User: Which surface of histone acetyltransferase GCN5, from Eurotiomycetidae, does this 67-residue minibinder cover?

Target: MDELARAPRHGPHFNELRRFLNQIQNHKQAWTFLSPVNKDEVPDYYNVITSPMDLSAMEQRLGQDSYTAPKDLVANLTLIFSNCRPYNDATTVYAKCANKLEKYMWSLIKEIPEWFDLLEE

Starting binder: PFELDDSLSPEENFERLRNLDLDSEEVTGETMRAIVSYLKERRAEAKAYFAENPDPESPSDILALFR

Backbone model:
Amino acid sequence: MDELARAPRHGPHFNELRRFLNQIQNHKQAWTFLSPVNKDEVPDYYNVITSPMDLSAMEQRLGQDSYTAPKDLVANLTLIFSNCRPYNDATTVYAKCANKLEKYMWSLIKEIPEWFDLLEE
Amino acid sequence: PFELDDSLSPEENFERLRNLDLDSEEVTGETMRAIVSYLKERRAEAKAYFAENPDPESPSDILALFR
Repeated sequence: MDELARAPRHGPHFNELRRFLNQIQNHKQAWTFLSPVNKDEVPDYYNVITSPMDLSAMEQRLGQDSYTAPKDLVANLTLIFSNCRPYNDATTVYAKCANKLEKYMWSLIKEIPEWFDLLEE
Repeated sequence: PFELDDSLSPEENFERLRNLDLDSEEVTGETMRAIVSYLKERRAEAKAYFAENPDPESPSDILALFR
């Protein structure tokens, strides 16, 4: 039964990427990135940030098999972090969370030999 | 670990949250999600409390939890 349930309804990296994304989502510094920025709370956000990204959008993309390789998922995480710089001062809690979560992301990748190409710039 | 206390008034919990060190070990990912949910559920009440009780050292960080 489990082998039939695991017949390819998702791409080859899905389980690996799901586990990785779950680790990011469960980190305490992930809270501000779990859902899209609320336009009613931050009216000008979407005027400044033209390529918004958040962890819920990434979860949807993962479920749709939009990530064909780990680098594509990591690029979206990097987009979340880089979006903090033009909008948020470095002293804000948002920028601090982004920096801490990004360090955590790299610490996870360092434990995945198959992803070591991402450690090269 | 930090927990919100339903036996306390919302204002008492808001003050406990203002005094909470978010970098401490008692704050986990689960803790943060509960805090955000609690404040969003009580958005108007919490915003009124923090406006009436300003603290120059912390108030902007607490309001950040609403976005």

Model: It covers a patch of helices and loops, with the target's W31, L34, V37, V42 and Y94 offering nonpolar surface and K28, E41 and K100 supplying charges. The binder meets it with its second and third helices, the loop before the second helix, and its C-terminal residue. All structures and outcomes here are computed, and none has been checked by experiment.

User: The binder's R43 lies against the target's E41 and forms a salt bridge with it. Is R43N a favourable mutation?

Model: No, it is predicted to be unfavourable, and the variant has no reliable placement on the target. Asparagine is short and neutral, so the likely cost is the charge pairing with E41.

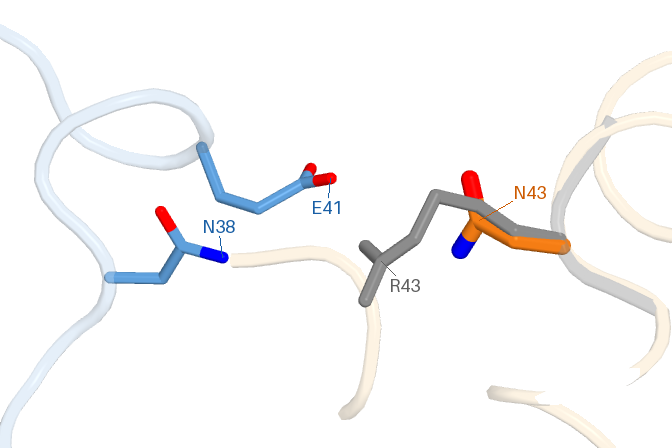
R43N near the target's N38 and E41, overlaid on the earlier pose, with the old side chain gray, the new one orange and target residues blue. In every panel, a dashed line is a polar contact in that particular model; some don't hold up in repeat predictions, and the text doesn't count them.

User: Next door in the second helix, R42 has no consistent contact with the target. Say whether R42N raises binding.

Model: It doesn't; predicted binding is about flat. Asparagine stays clear of the target too, which probably explains the tolerance. The starting design stays.

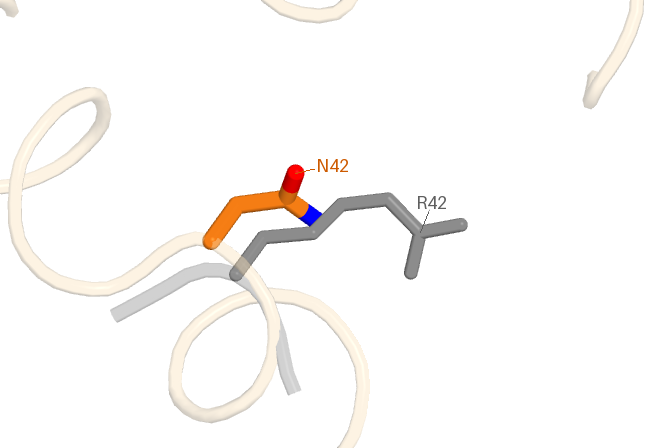
R42N, with no target residue near enough to draw.

User: M32, in the same helix, rests against the target's W31. Is binding worse or better with M32G?

Model: Worse, by prediction, and the binding arrangement becomes uncertain. Glycine leaves no side chain to cover the tryptophan ring and may also loosen the helix.

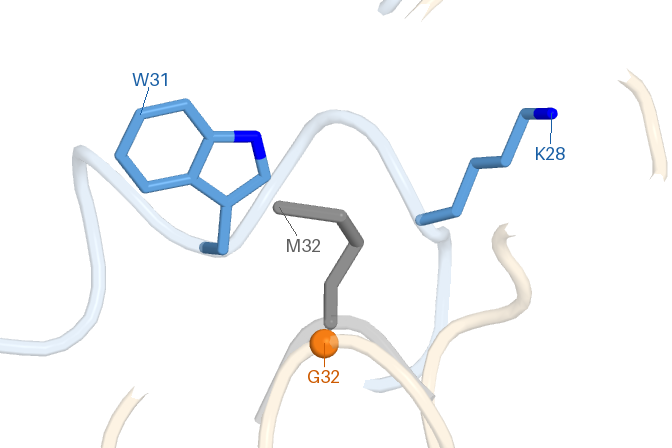
M32G overlaid on the earlier pose, beside the target's K28 and W31.

User: I'm thinking about R33H/K47F/D61E. R33 leans on the target's L34, K47 forms a salt bridge with E41, and D61 grazes V93. Worth it?

Model: Probably not; binding is predicted to fall, with no dependable pose. Phenylalanine cannot pair with E41 as lysine does, but any of these mutations could be responsible.

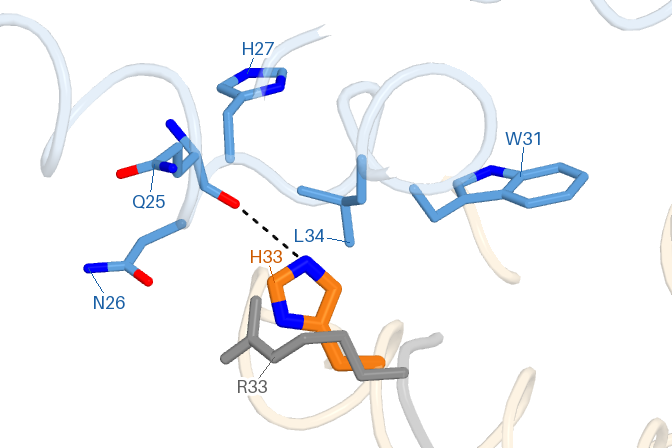
R33H with the target's Q25, N26, H27, W31 and L34.

User: Would L22D/M32I/R67Y be favourable? L22 has a backbone hydrogen bond to the target's K28, and M32 touches W31. The terminal R67 lies against V37, V42 and Y94 and bonds backbone to backbone with N38.

Model: No, the prediction is unfavourable, and the variant doesn't settle convincingly on the target. Separate parts of the interface change together, so the cause can't be assigned.

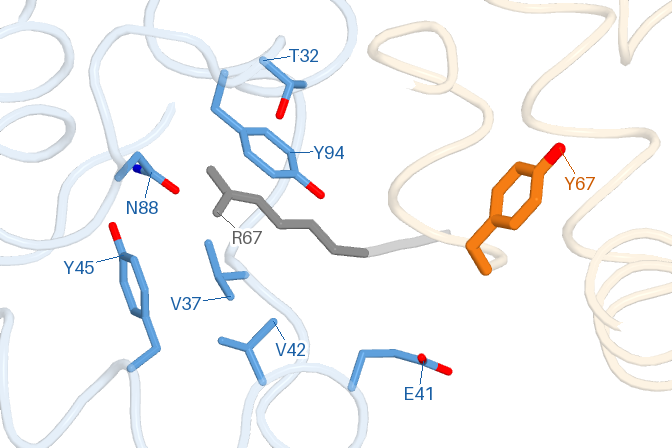
R67Y overlaid on the earlier pose, among target residues including V37, V42 and Y94.

User: K40, in the second helix, makes no lasting target contact. Say whether K40R raises binding.

Model: It does, according to the prediction, and this becomes the best design so far. R40 hydrogen-bonds to the target's S35, probably because arginine reaches farther and offers more donor groups than lysine. Elsewhere, the binder's R33 gains hydrogen bonds to N26 and the backbone of Q25, while D23 loses its salt bridge with K100.

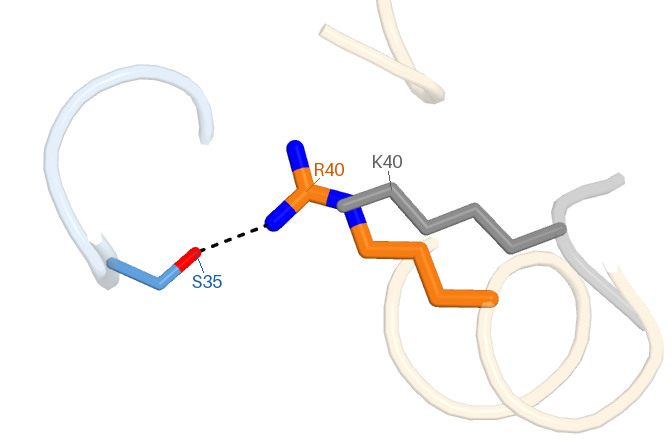
K40R beside the target's S35.

User: With R40 in place, R67 has its earlier contacts and also hydrogen-bonds to the target's N88. Is binding worse or better with R67W?

Model: Predicted binding is worse. Tryptophan keeps the backbone bond to N38 and lies against V42, Y87 and Y94, but gives up V37 and N88. The added aromatic contact apparently doesn't repay those losses here.

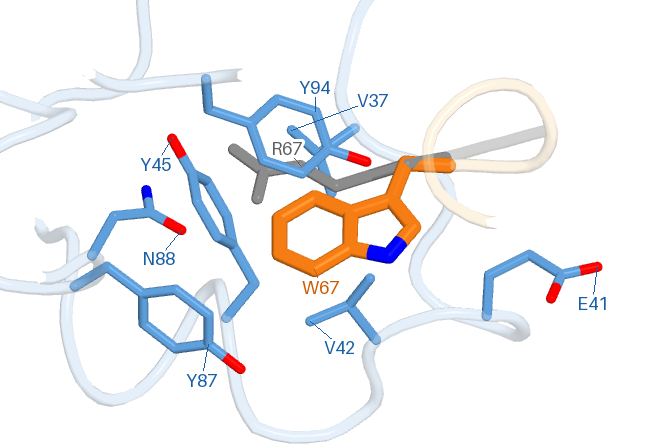
R67W among target residues including V37, V42, Y87, N88 and Y94.

User: What about D23T/V27H/R67W? The loop residues D23 and V27 both make backbone hydrogen bonds to the target's K28, V27 also rests on it, and R67 is as before. Worth it?

Model: Probably, yes. A large gain in binding is predicted, and all these mutations join R40 in the best design so far. T23 makes backbone hydrogen bonds with the target's Q29 and K100 and lies against K96, H27 only brushes K28, and W67 has the same partners as in the previous variant.

The binder's L22 and S24 lose their bonds to K28, and R33 its bond to Q25, but L22 now nestles against W31 and V93, with a backbone bond to W31. Since R67W alone lowers predicted binding, the gain seems to come from the reseated loop, though D23T and V27H can't be separated.

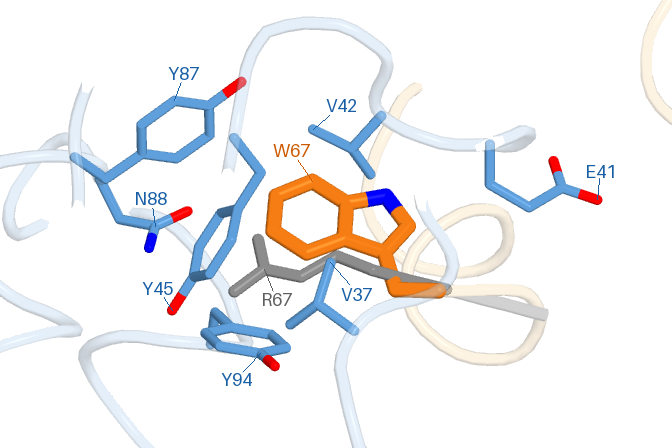
R67W in the combined variant, near the target's V42, Y87 and Y94.

User: R40 still hydrogen-bonds to the target's S35. Is going back with R40K favourable in this setting?

Model: No, it is predicted to be strongly unfavourable. Lysine scarcely reaches S35, the binder's L22 loses its bond to W31, and F66 loses a contact with E41. Together with the earlier swap, this suggests that arginine's hold on S35 steadies the wider interface.

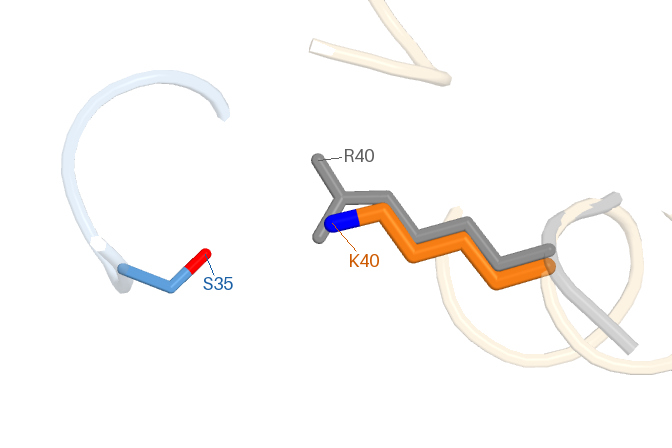
R40K beside the target's S35.

User: Say whether S24L/E25Y/V36L raises binding. S24 skims the target's K28 and Q29, E25 lies against K28 and forms salt bridges with it and K100, and V36 touches W31.

Model: It doesn't; it lowers predicted binding sharply and leaves the pose in doubt. Removing the acid between the lysines is a plausible cause, as is crowding at W31, but neither is tested alone.

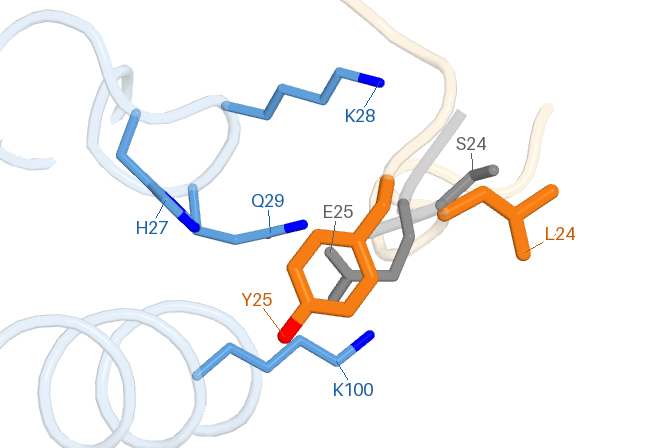
E25Y and S24L near the target's H27, K28, Q29 and K100.

User: D61, in the third helix, now sits against the target's V93. Is binding worse or better with D61V?

Model: The prediction is worse. Valine might seem a natural partner for V93, yet it keeps no regular target contact. The binder also loses L22's bond to W31, A64's contact with W31 and F66's with E41. The helix may shift, though the contacts don't show why.

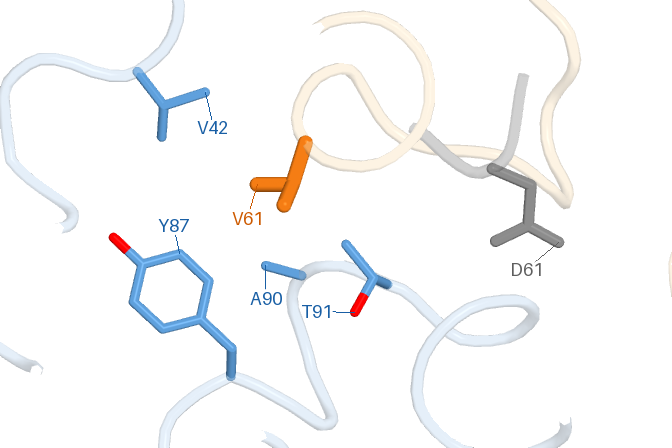
D61V, with the old binder overlaid on the new pose, near the target's V42, Y87, A90 and T91.

User: I'm thinking about A64V, further along that helix, where alanine touches the target's W31 and Y94. Worth it?

Model: Probably, yes. Binding is expected to improve, so V64 is carried into the best design so far. It touches the same aromatic residues, and its extra methyl groups likely fill the space beside them more snugly.

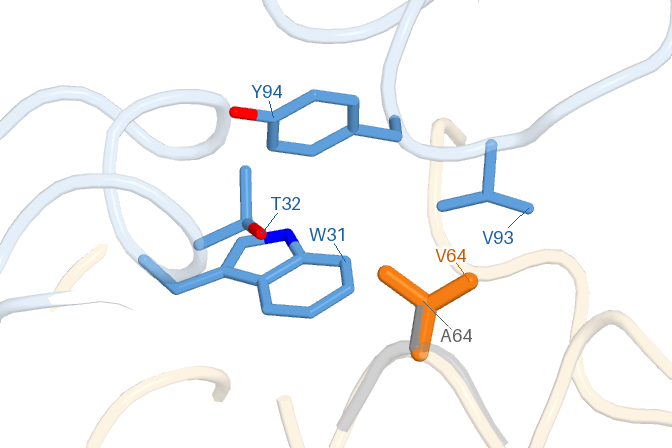
A64V with the target's W31, T32, V93 and Y94.

User: Nearby, F66 rests on the target's E41. Would F66N be favourable?

Model: No, a large drop in binding is predicted. N66 touches V42 and takes over the backbone bond to N38, which W67 loses. That suggests a displaced C-terminus, with the phenylalanine ring normally helping to keep it in register.

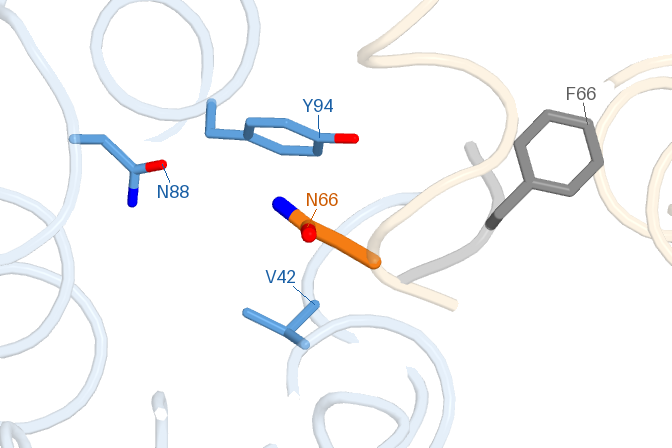
F66N, with the old binder overlaid on the new pose, near the target's V42, N88 and Y94.

User: Say whether S24P/T28V/V64Y raises binding. S24 and T28 lightly touch the target's K28, S24 also grazes Q29, and V64 sits against W31 and Y94.

Model: It doesn't; predicted binding falls steeply, and no trustworthy pose emerges. Tyrosine may overfill a space that suits valine, or proline may distort the loop, but the effects are entangled.

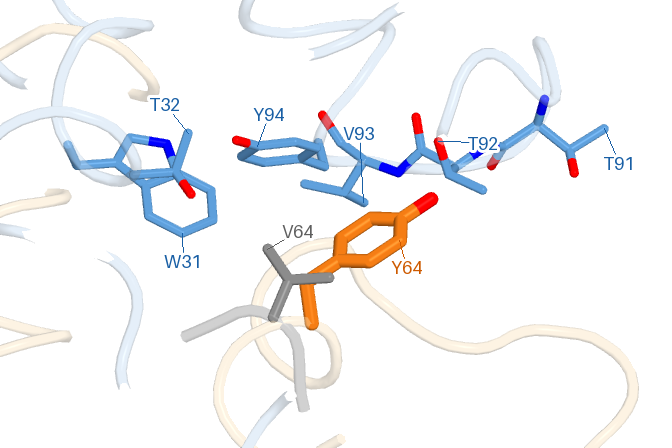
V64Y overlaid on the earlier pose, among target residues including W31, V93 and Y94.

User: T23 makes backbone hydrogen bonds with the target's Q29 and K100 and now lies against both V93 and K96. Is binding worse or better with T23H?

Model: Much worse, as modelled. Histidine still touches V93 and K96, but those hydrogen bonds disappear and the binder's L22 comes away from V93. The ring probably keeps the loop from sitting as close as threonine allows.

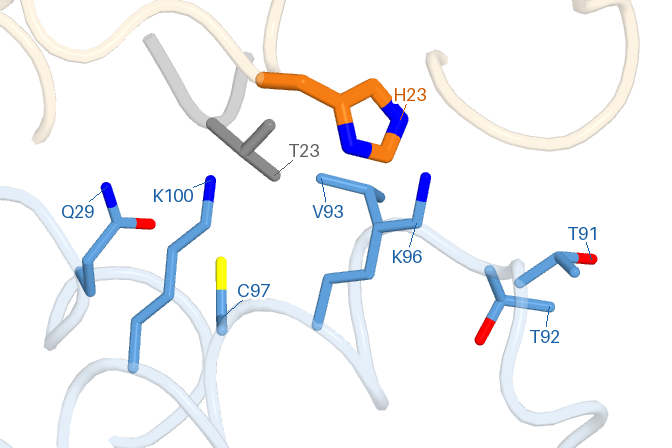
T23H among target residues including Q29, V93, K96 and K100.

User: I'm thinking about R43H, where arginine still has its salt bridge with the target's E41. Worth it?

Model: Probably not; weaker binding is predicted. Histidine hydrogen-bonds to E41 and the binder's W67 picks up a contact with N88, but the salt bridge is gone. As with asparagine, a shorter, largely neutral side chain seems a poor substitute for a long positive one.

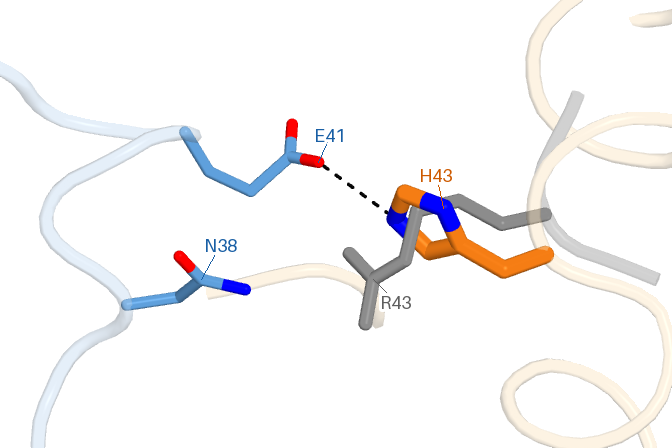
R43H with the target's N38 and E41.

User: Is T23Y/E25D/H27Q favourable? T23 has the contacts just described, E25 pairs with the target's K28 and K100, and H27 brushes K28.

Model: No, it is predicted to be very unfavourable. Y23 touches V93 and K96 without the backbone bonds, the shorter D25 pairs with K28 but not K100, and Q27 remains marginal. This echoes T23H and fits a dislike of rings at position 23, although the other mutations may contribute.

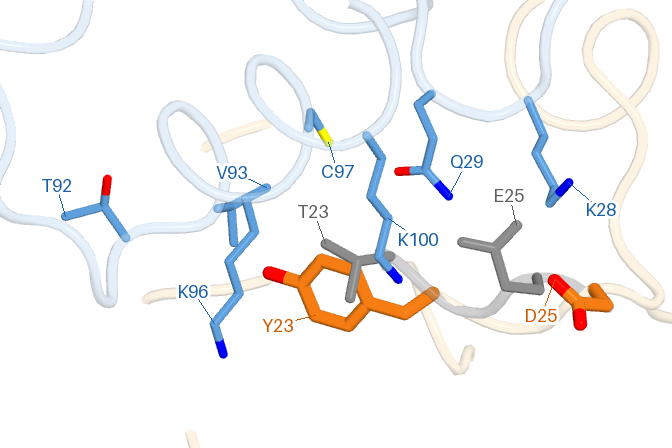
T23Y and E25D near target residues including K28, Q29, V93, K96 and K100.

User: S24 only skims the target's K28 and Q29. Say whether S24A raises binding.

Model: It doesn't; predicted binding stays about the same. Alanine skims the same residues, so the serine hydroxyl seems to add little. S24 stays.

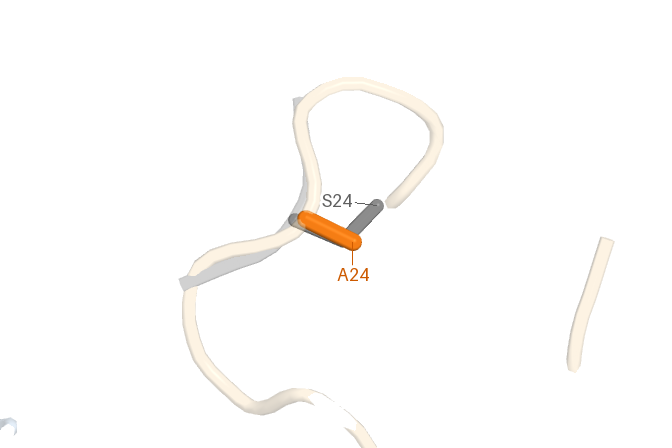
S24A, with no target residue close enough to be shown.

User: Which design comes out best overall, and what does this target want from a binder?

Model: The best carries D23T/V27H/K40R/A64V/R67W. It has a confidently modelled interface and is predicted to bind far better than the start.

Its sequence is: PFELDDSLSPEENFERLRNLDLTSEEHTGETMRAIVSYLRERRAEAKAYFAENPDPESPSDILVLFW

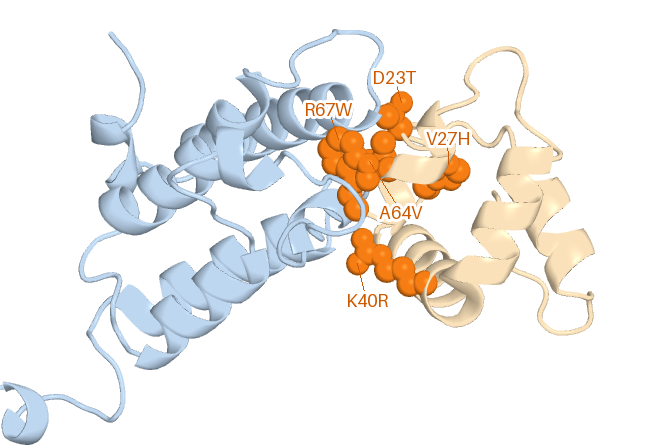
The whole final complex, with the target pale blue, the binder pale orange and side chains that differ from the start as orange spheres.

The predictions favour nonpolar cover for the target's W31, supplied by the binder's L22, M32, V36, V64 and L65. At position 64, which also meets Y94, valine does better than alanine. Around that core they favour long charged side chains: arginine at 40 for the target's S35, and arginine at 43 for E41. The binder's K47 also pairs with E41, and E25 with K28 and K100, though both are changed only alongside other mutations.

In the loop, the predictions favour a compact threonine at 23, with backbone bonds to the target's Q29 and K100. Toward the C-terminus, they favour keeping D61 against V93 and F66 against E41. W67 lies on V42 and Y94, but has no demonstrated advantage over arginine.

They argue against glycine at 32, lysine at 40, short neutral residues at 43, rings at 23, valine at 61 and asparagine at 66. Positions 24 and 42, which have little or no contact with the target, tolerate alanine and asparagine respectively.